# Fitting a minibinder to a phenylalanine-rich surface of a PadR protein

How can a small protein cover an oily surface while accommodating the charges beside it? The target, Transcription regulator PadR N-terminal domain-containing protein, poses this problem with a largely helical site where phenylalanines and leucines lie alongside lysine and arginine. The binder is a three-helix minibinder of 67 residues.

Target sequence: MRGFLGFLILFLLSGKPMHGQELADEIGKRKGEKPSPGTIYPALKGLKESGFIKEEKEGKIITYDLTPSGKKALSIAKRRFTKTFLGVFP

Starting binder: SLPERLRRAFREAVEFLRELVSSEELKRALRRFQREFRRYFRRFERGDPEALEGMKRAFRRLIREIF

A model of the two together, with the target as the first chain:
Amino acid sequence: MRGFLGFLILFLLSGKPMHGQELADEIGKRKGEKPSPGTIYPALKGLKESGFIKEEKEGKIITYDLTPSGKKALSIAKRRFTKTFLGVFP
Amino acid sequence: SLPERLRRAFREAVEFLRELVSSEELKRALRRFQREFRRYFRRFERGDPEALEGMKRAFRRLIREIF
């Protein structure tokens, strides 16, 4: 499953907007190890450049949220995951 | 073989989904899926023609609960 970090970020943001530290904390709870800034911020940058997330500034705090394109990308990824699993069945 | 592919797919899906679910409600849903899938898998191994569809149905239900 390629791009799991990107998928996890989109999934987490589908629940609510989050700032980078909240995302890192949530990922750490799930993976047992918090991703470094050198791992998470390039992933966020890639999602932003793809148009899947947007930044909202409130003072010094940057909050990330899904764009309509990001919501669609998450839906496509969910469908692909589902199809991959079910495709094992005859 | 189909049994081996089903076991691998099940293991990988559970591993993937375990990292997505955080609430106790969703963790319970994942555990229910695991039990139900394994029950149908045993029926599949005994030649039950309905077992494969039972496994698929269990997975679709879980996906609806998570997403």

All structures and binding effects described here are computed, and none has been measured. Each mutant is made from, and compared with, the best design so far, called the template. Residues belong to the binder unless marked as the target's.

## L20Q

Problem: L20, in helix 1, touches target F4, F7 and F11, and its backbone hydrogen-bonds to target R30. What does glutamine do here?

Solution: It brings a large predicted loss. Q20 keeps the backbone bond but trades target F4 for target L8, while R60, I66 and F67 lose contacts. A polar amide probably suits this aromatic patch poorly.

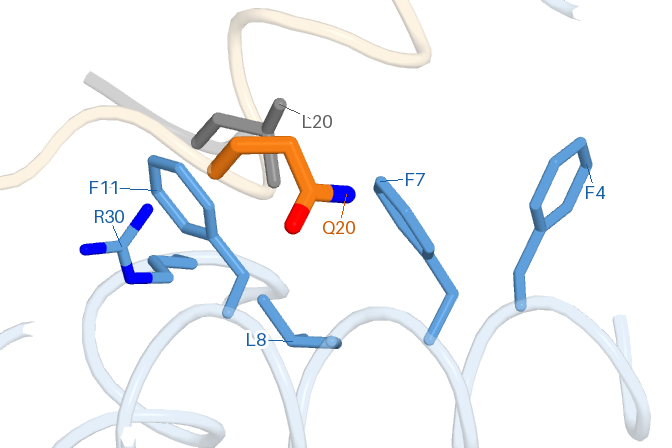
L20Q is shown with the old side chain gray, the new one orange, and target F4, F7, L8, F11 and R30 blue. Here and below, any dashes link polar atoms that lie close in one sampled model; a bond that most other predictions lack is treated as absent in the text.

## F67Y

Problem: The terminal F67 lies against target F7, F11 and K78. Does adding a hydroxyl matter?

Solution: Predicted binding is about the same. Y67 retains only target K78, and I66 leaves target F11, suggesting that these particular aromatic contacts are dispensable.

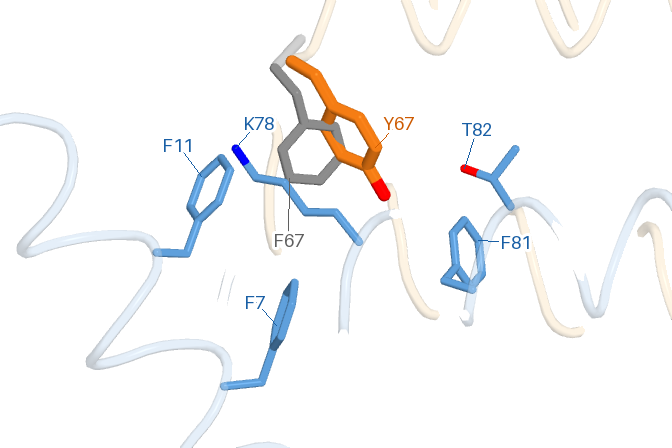
F67Y is shown with target F7, F11, K78, F81 and T82.

## L2T

Problem: L2, early in helix 1, meets target P90. How does the smaller, more polar threonine fare?

Solution: The prediction hardly moves. T2 still reaches target P90, and F37 picks up target F89. This edge apparently does not require leucine.

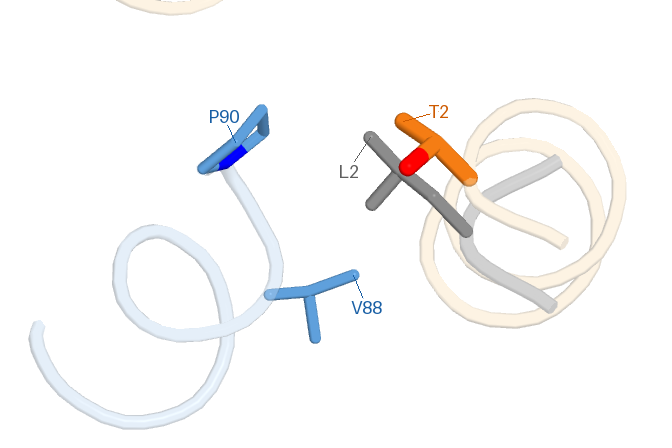
L2T appears beside target V88 and P90.

## E12S+E50A

Problem: Neither E12 in helix 1 nor E50 in helix 3 has a lasting target contact. What follows from removing both charges?

Solution: Expected binding is essentially unchanged. S12 and A50 also stay clear of the target, which may explain the indifference.

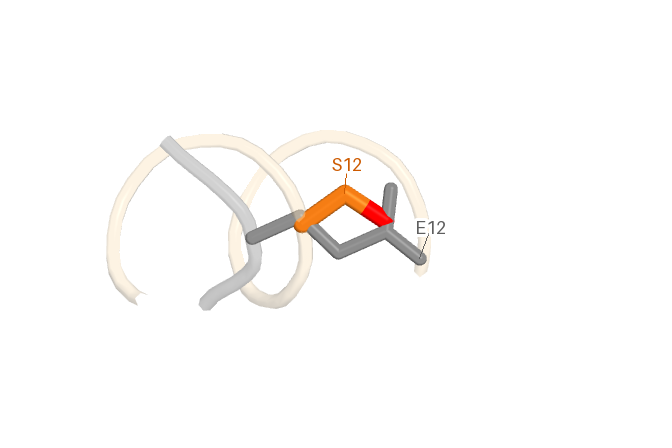
E12S is shown with no target residue near enough to draw.

## F37K+F67Q

Problem: F37, in helix 2, touches target F85, while F67 meets target F7, F11 and K78. What if both rings give way to polar side chains?

Solution: The mutant is expected to be a much weaker binder. It cannot be placed reliably on the target, so its contacts are unknown. Losing hydrophobic surface is a plausible cause, but neither substitution can be singled out.

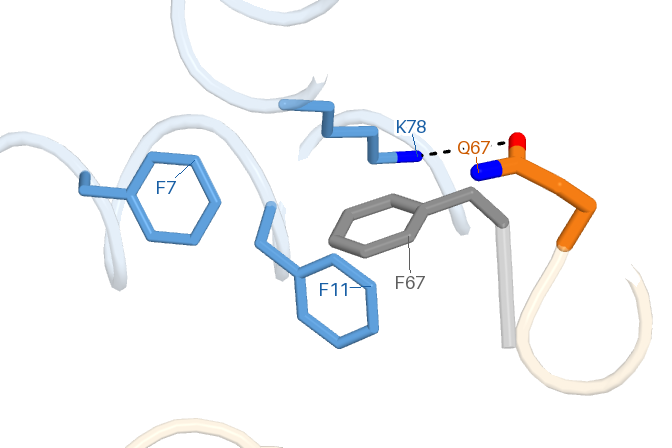
F67Q is drawn with target F7, F11 and K78.

## F16T

Problem: F16, in helix 1, sits among target F4, F7 and F81. What happens with a short threonine?

Solution: There is no appreciable predicted change. T16 gives up target F7 but keeps the others, so a ring seems unnecessary here.

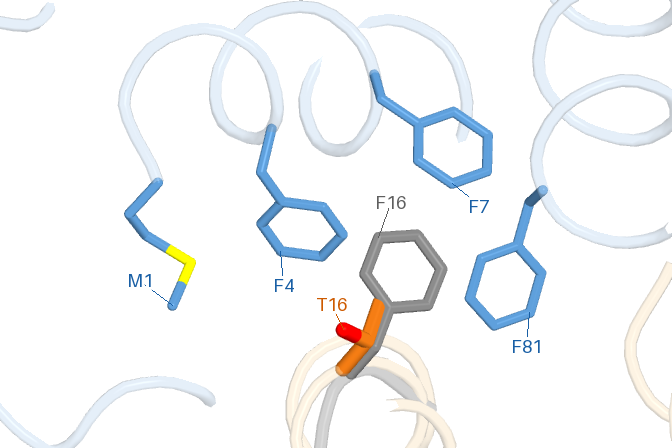
F16T appears with target M1, F4, F7 and F81.

## F16K

Problem: The same F16, against target F4, F7 and F81, now becomes lysine. How does a long, charged side chain fare?

Solution: The result is a predicted gain, and this mutant replaces the starting design as the template. K16 touches target F4 and F81. E19 gains packing against target K31 and F67 against target F81, while I66 leaves target F11. Lysine may lay its hydrocarbon stem along the rings and keep its charge in water, which threonine is too short to imitate.

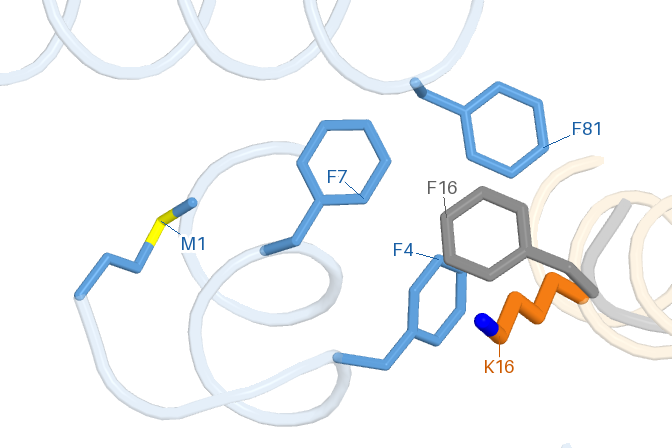
F16K is shown among target M1, F4, F7 and F81.

## L20Q with K16 present

Problem: L20 started out against target F4, F7 and F11, with a backbone bond to target R30. Does glutamine behave differently on the new template?

Solution: Again the predicted loss is large. Q20 keeps only target F4 and forms a hydrogen bond to target K31, while both Q20 and E19 lose their backbone bonds to target R30. The new bond apparently cannot repay the lost packing and backbone interactions.

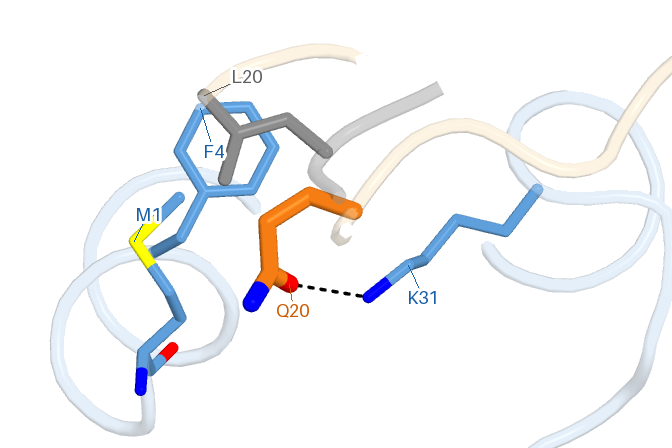
L20Q is shown with target M1, F4 and K31, with the old binder laid onto the new pose.

## K16F+F44L

Problem: K16 touches target F4 and F81, whereas F44 in helix 2 has no persistent target contact. What comes of restoring one ring and removing the other?

Solution: Much weaker binding is predicted. F16 regains target F7, A13 reaches target F81 and I66 target F11, but F67 leaves target F81. Undoing F16K probably contributes, and F44L might disturb the binder's own packing.

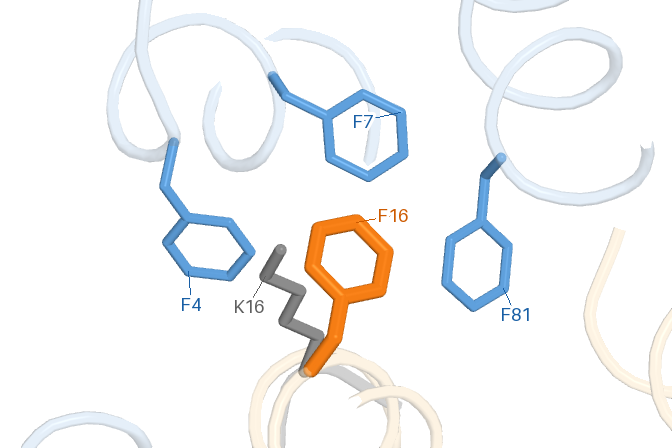
K16F appears with target F4, F7 and F81.

## L17M

Problem: L17, in helix 1, rests on target F81. How does the similarly hydrophobic methionine compare?

Solution: It gives a large predicted loss. M17 still touches target F81, but F67 no longer does. Leucine's branched shape may organize this cluster better than a flexible chain.

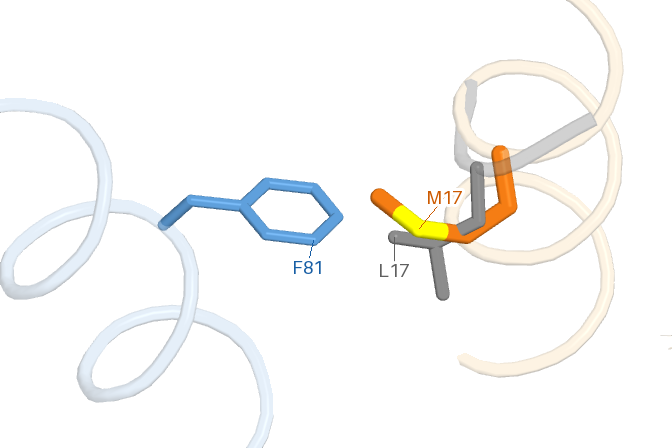
L17M is drawn beside target F81.

## E50A+I66V

Problem: In this template, neither E50 nor I66, both in helix 3, holds a steady target contact. What does shortening both do?

Solution: This mutant is expected to be a stronger binder and becomes the template, with K16 retained. A50 stays off the target and V66 only grazes target F11, so the contacts do not explain the gain. E50A changed little alongside E12S, but neither substitution is tested alone.

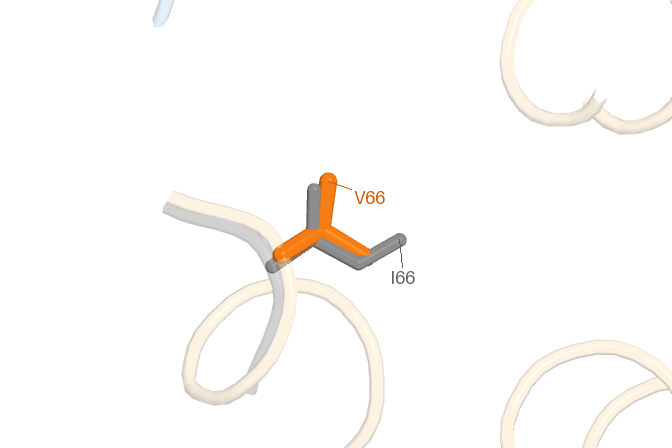
I66V is shown with no target residue within drawing range.

## M55F+K56V

Problem: In helix 3, M55 touches target F89, and K56 touches target L86 and F89. How do a ring and a short, branched side chain fit?

Solution: A large predicted loss follows. Both new residues keep those partners, but S22 loses its hydrogen bond to target R30, F37 leaves target F85, and R60 leaves target L86. Together the substitutions may shift how the binder sits.

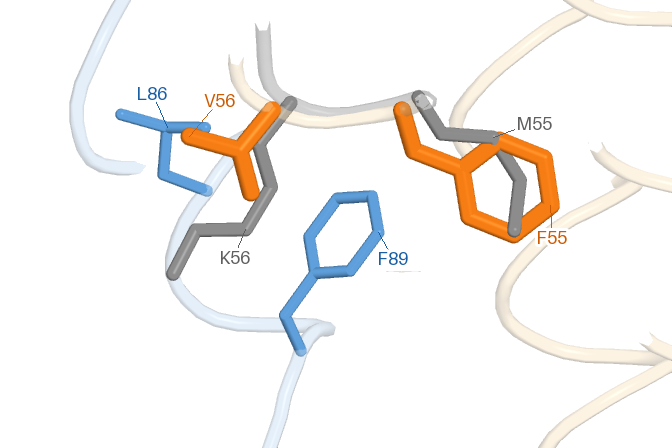
M55F+K56V appears with target L86 and F89.

## E12A+K16F

Problem: E12 has no regular target partner, while K16 lies against target F4 and F81. What if both become hydrophobic?

Solution: Expected binding falls sharply. A12 stays clear, F16 recovers target F7, and A13 and V66 gain contacts. However, E19 loses packing against target R30 and K31, and F67 leaves target F81. This fits a preference for K16, although E12A may share responsibility.

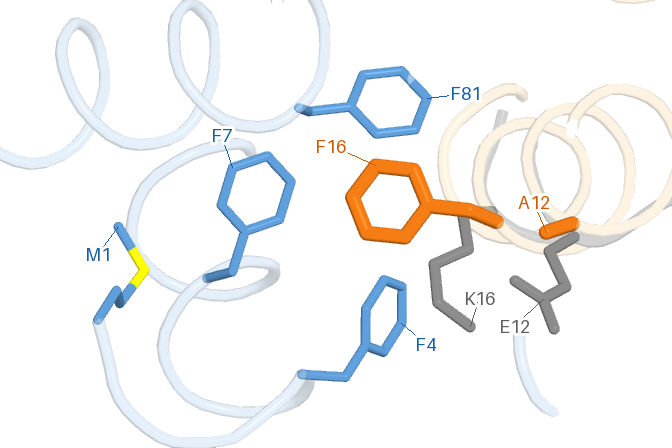
E12A+K16F is shown with target M1, F4, F7 and F81.

## E19R+F33M

Problem: E19, in helix 1, touches target F4, R30 and K31, with a backbone bond to that arginine and a salt bridge to that lysine. F33, in helix 2, brushes target F85. What happens when the charge is reversed and the ring replaced?

Solution: The mutant is expected to be a weaker binder. R19 keeps the packing and backbone bond but loses the salt bridge. M33 has no steady contact, while F10 gains target F85 and F37 gains target F89. Placing a positive charge beside target K31 is a likely cost, though F33M's share is unknown.

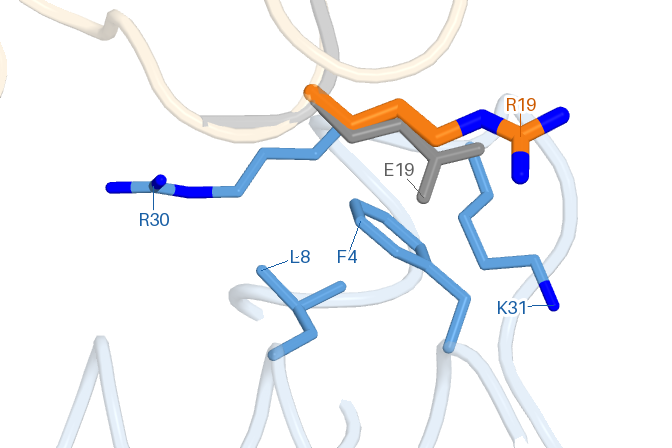
E19R is drawn with target F4, L8, R30 and K31.

## E19G

Problem: E19 lies against target F4, R30 and K31 and pairs with the lysine's charge. What if its side chain goes altogether?

Solution: The predicted loss is large. G19 retains only the backbone bond to target R30, and S22 loses its own bond to that residue. The missing packing and salt bridge probably matter, and glycine may also loosen the helix.

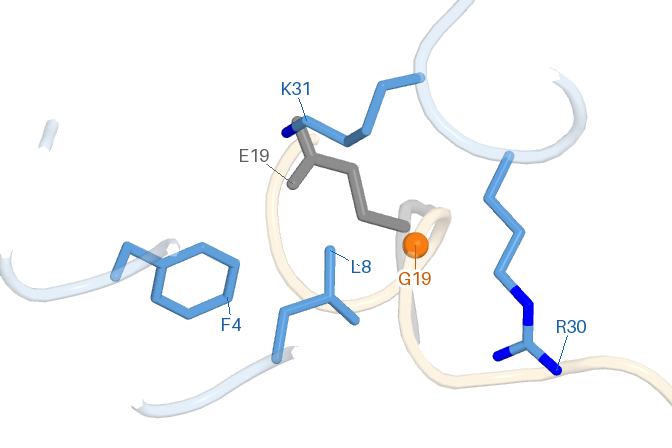
E19G appears with target F4, L8, R30 and K31.

## F33Y

Problem: F33 makes only glancing contact with target F85. Does tyrosine change anything?

Solution: Predicted binding stays roughly level. Y33 skims the same residue, suggesting that there is room for the hydroxyl but little for it to do.

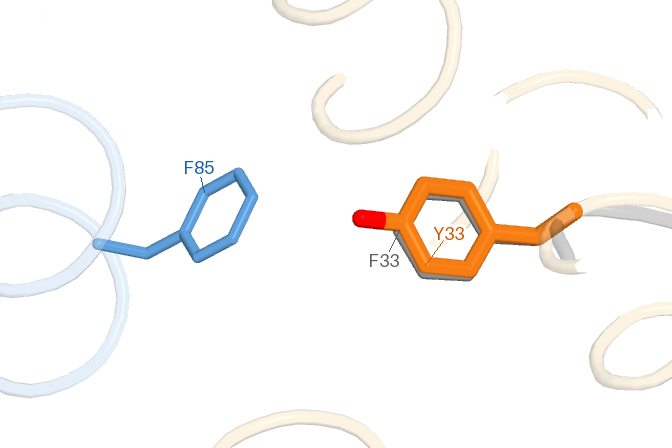
F33Y is shown beside target F85.

## V21E

Problem: V21, in the loop after helix 1, scarcely reaches target R30. What does a negative charge do near that arginine?

Solution: It produces a large predicted loss. E21 also scarcely reaches target R30 and forms no salt bridge. The contacts leave the result unexplained, although the loop's shape might depend on valine.

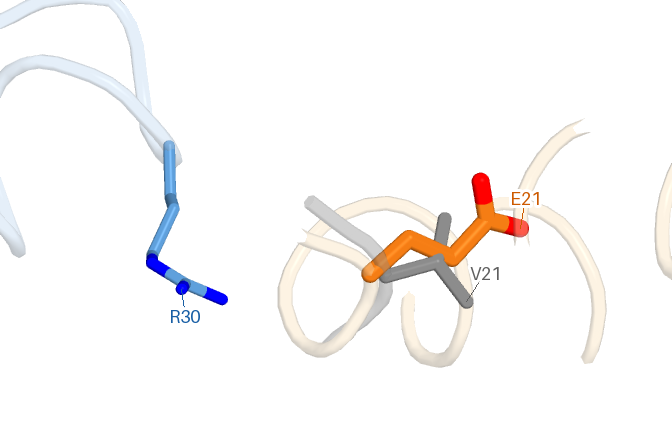
V21E is drawn with target R30.

## A9Q+F59I

Problem: A9, in helix 1, meets target F85 and V88, while F59, in helix 3, spans target F81, T82, F85 and L86. What comes of enlarging one and shrinking the other?

Solution: A much weaker binder is expected. Q9 keeps alanine's partners, while I59 trades target F81 and T82 for target F89. F33 and I63 gain contacts, but L6, S22 and F37 lose some. Crowding at position 9, reduced reach at position 59, or both may be responsible.

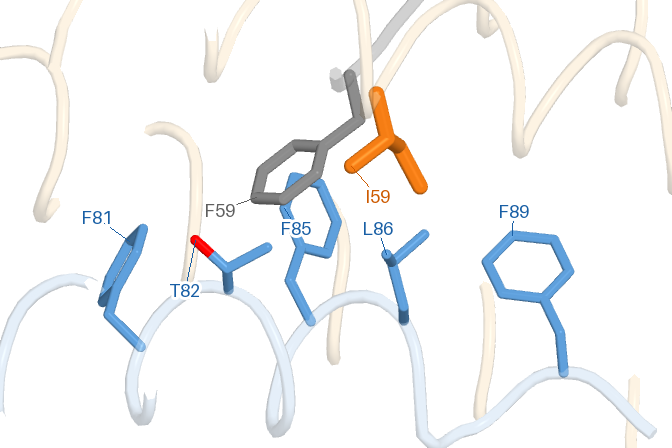
F59I appears with target F81, T82, F85, L86 and F89.

## What the target wants

The best design is F16K+E50A+I66V. It is expected to be a much stronger binder than the starting design, and its interface is modelled with confidence.

Final binder: SLPERLRRAFREAVEKLRELVSSEELKRALRRFQREFRRYFRRFERGDPAALEGMKRAFRRLIREVF

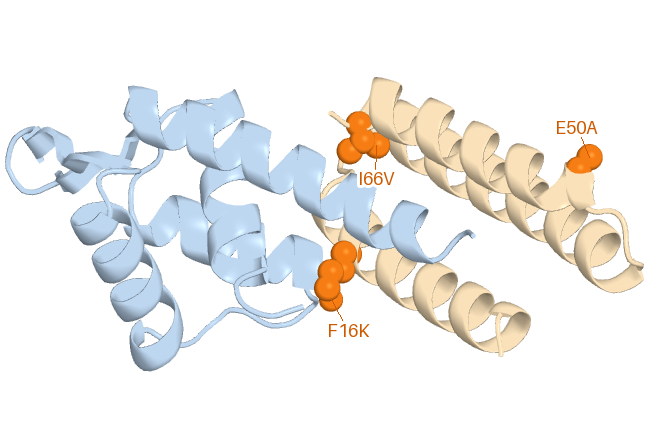
The final complex shows the target in pale blue and the binder in pale orange, with the side chains changed by F16K+E50A+I66V as orange spheres.

The predictions favor a broad hydrophobic face. L17 and L20 cover target F4, F7, F11 and F81, with F67 alongside. A9, A13, F37 and F59 surround target F85, while L6, L52, M55 and the stem of K56 meet target F89. Single substitutions support leucine at positions 17 and 20. The case for keeping A9, F37, M55, K56 and F59 rests on paired substitutions only.

At the charged border, the predictions favor glutamate at position 19 to pair with target K31, and hydrogen bonds to target R30 from S22 and the backbones of E19 and L20. They prefer lysine at position 16 to phenylalanine or threonine, and they favor A50 and V66 as a pair. Positions 2, 33 and 67 tolerate the modest single changes tried.

The substitutions to avoid, on these predictions, are glutamine at 20, methionine at 17, glycine at 19 and glutamate at 21, and probably a positive charge at 19.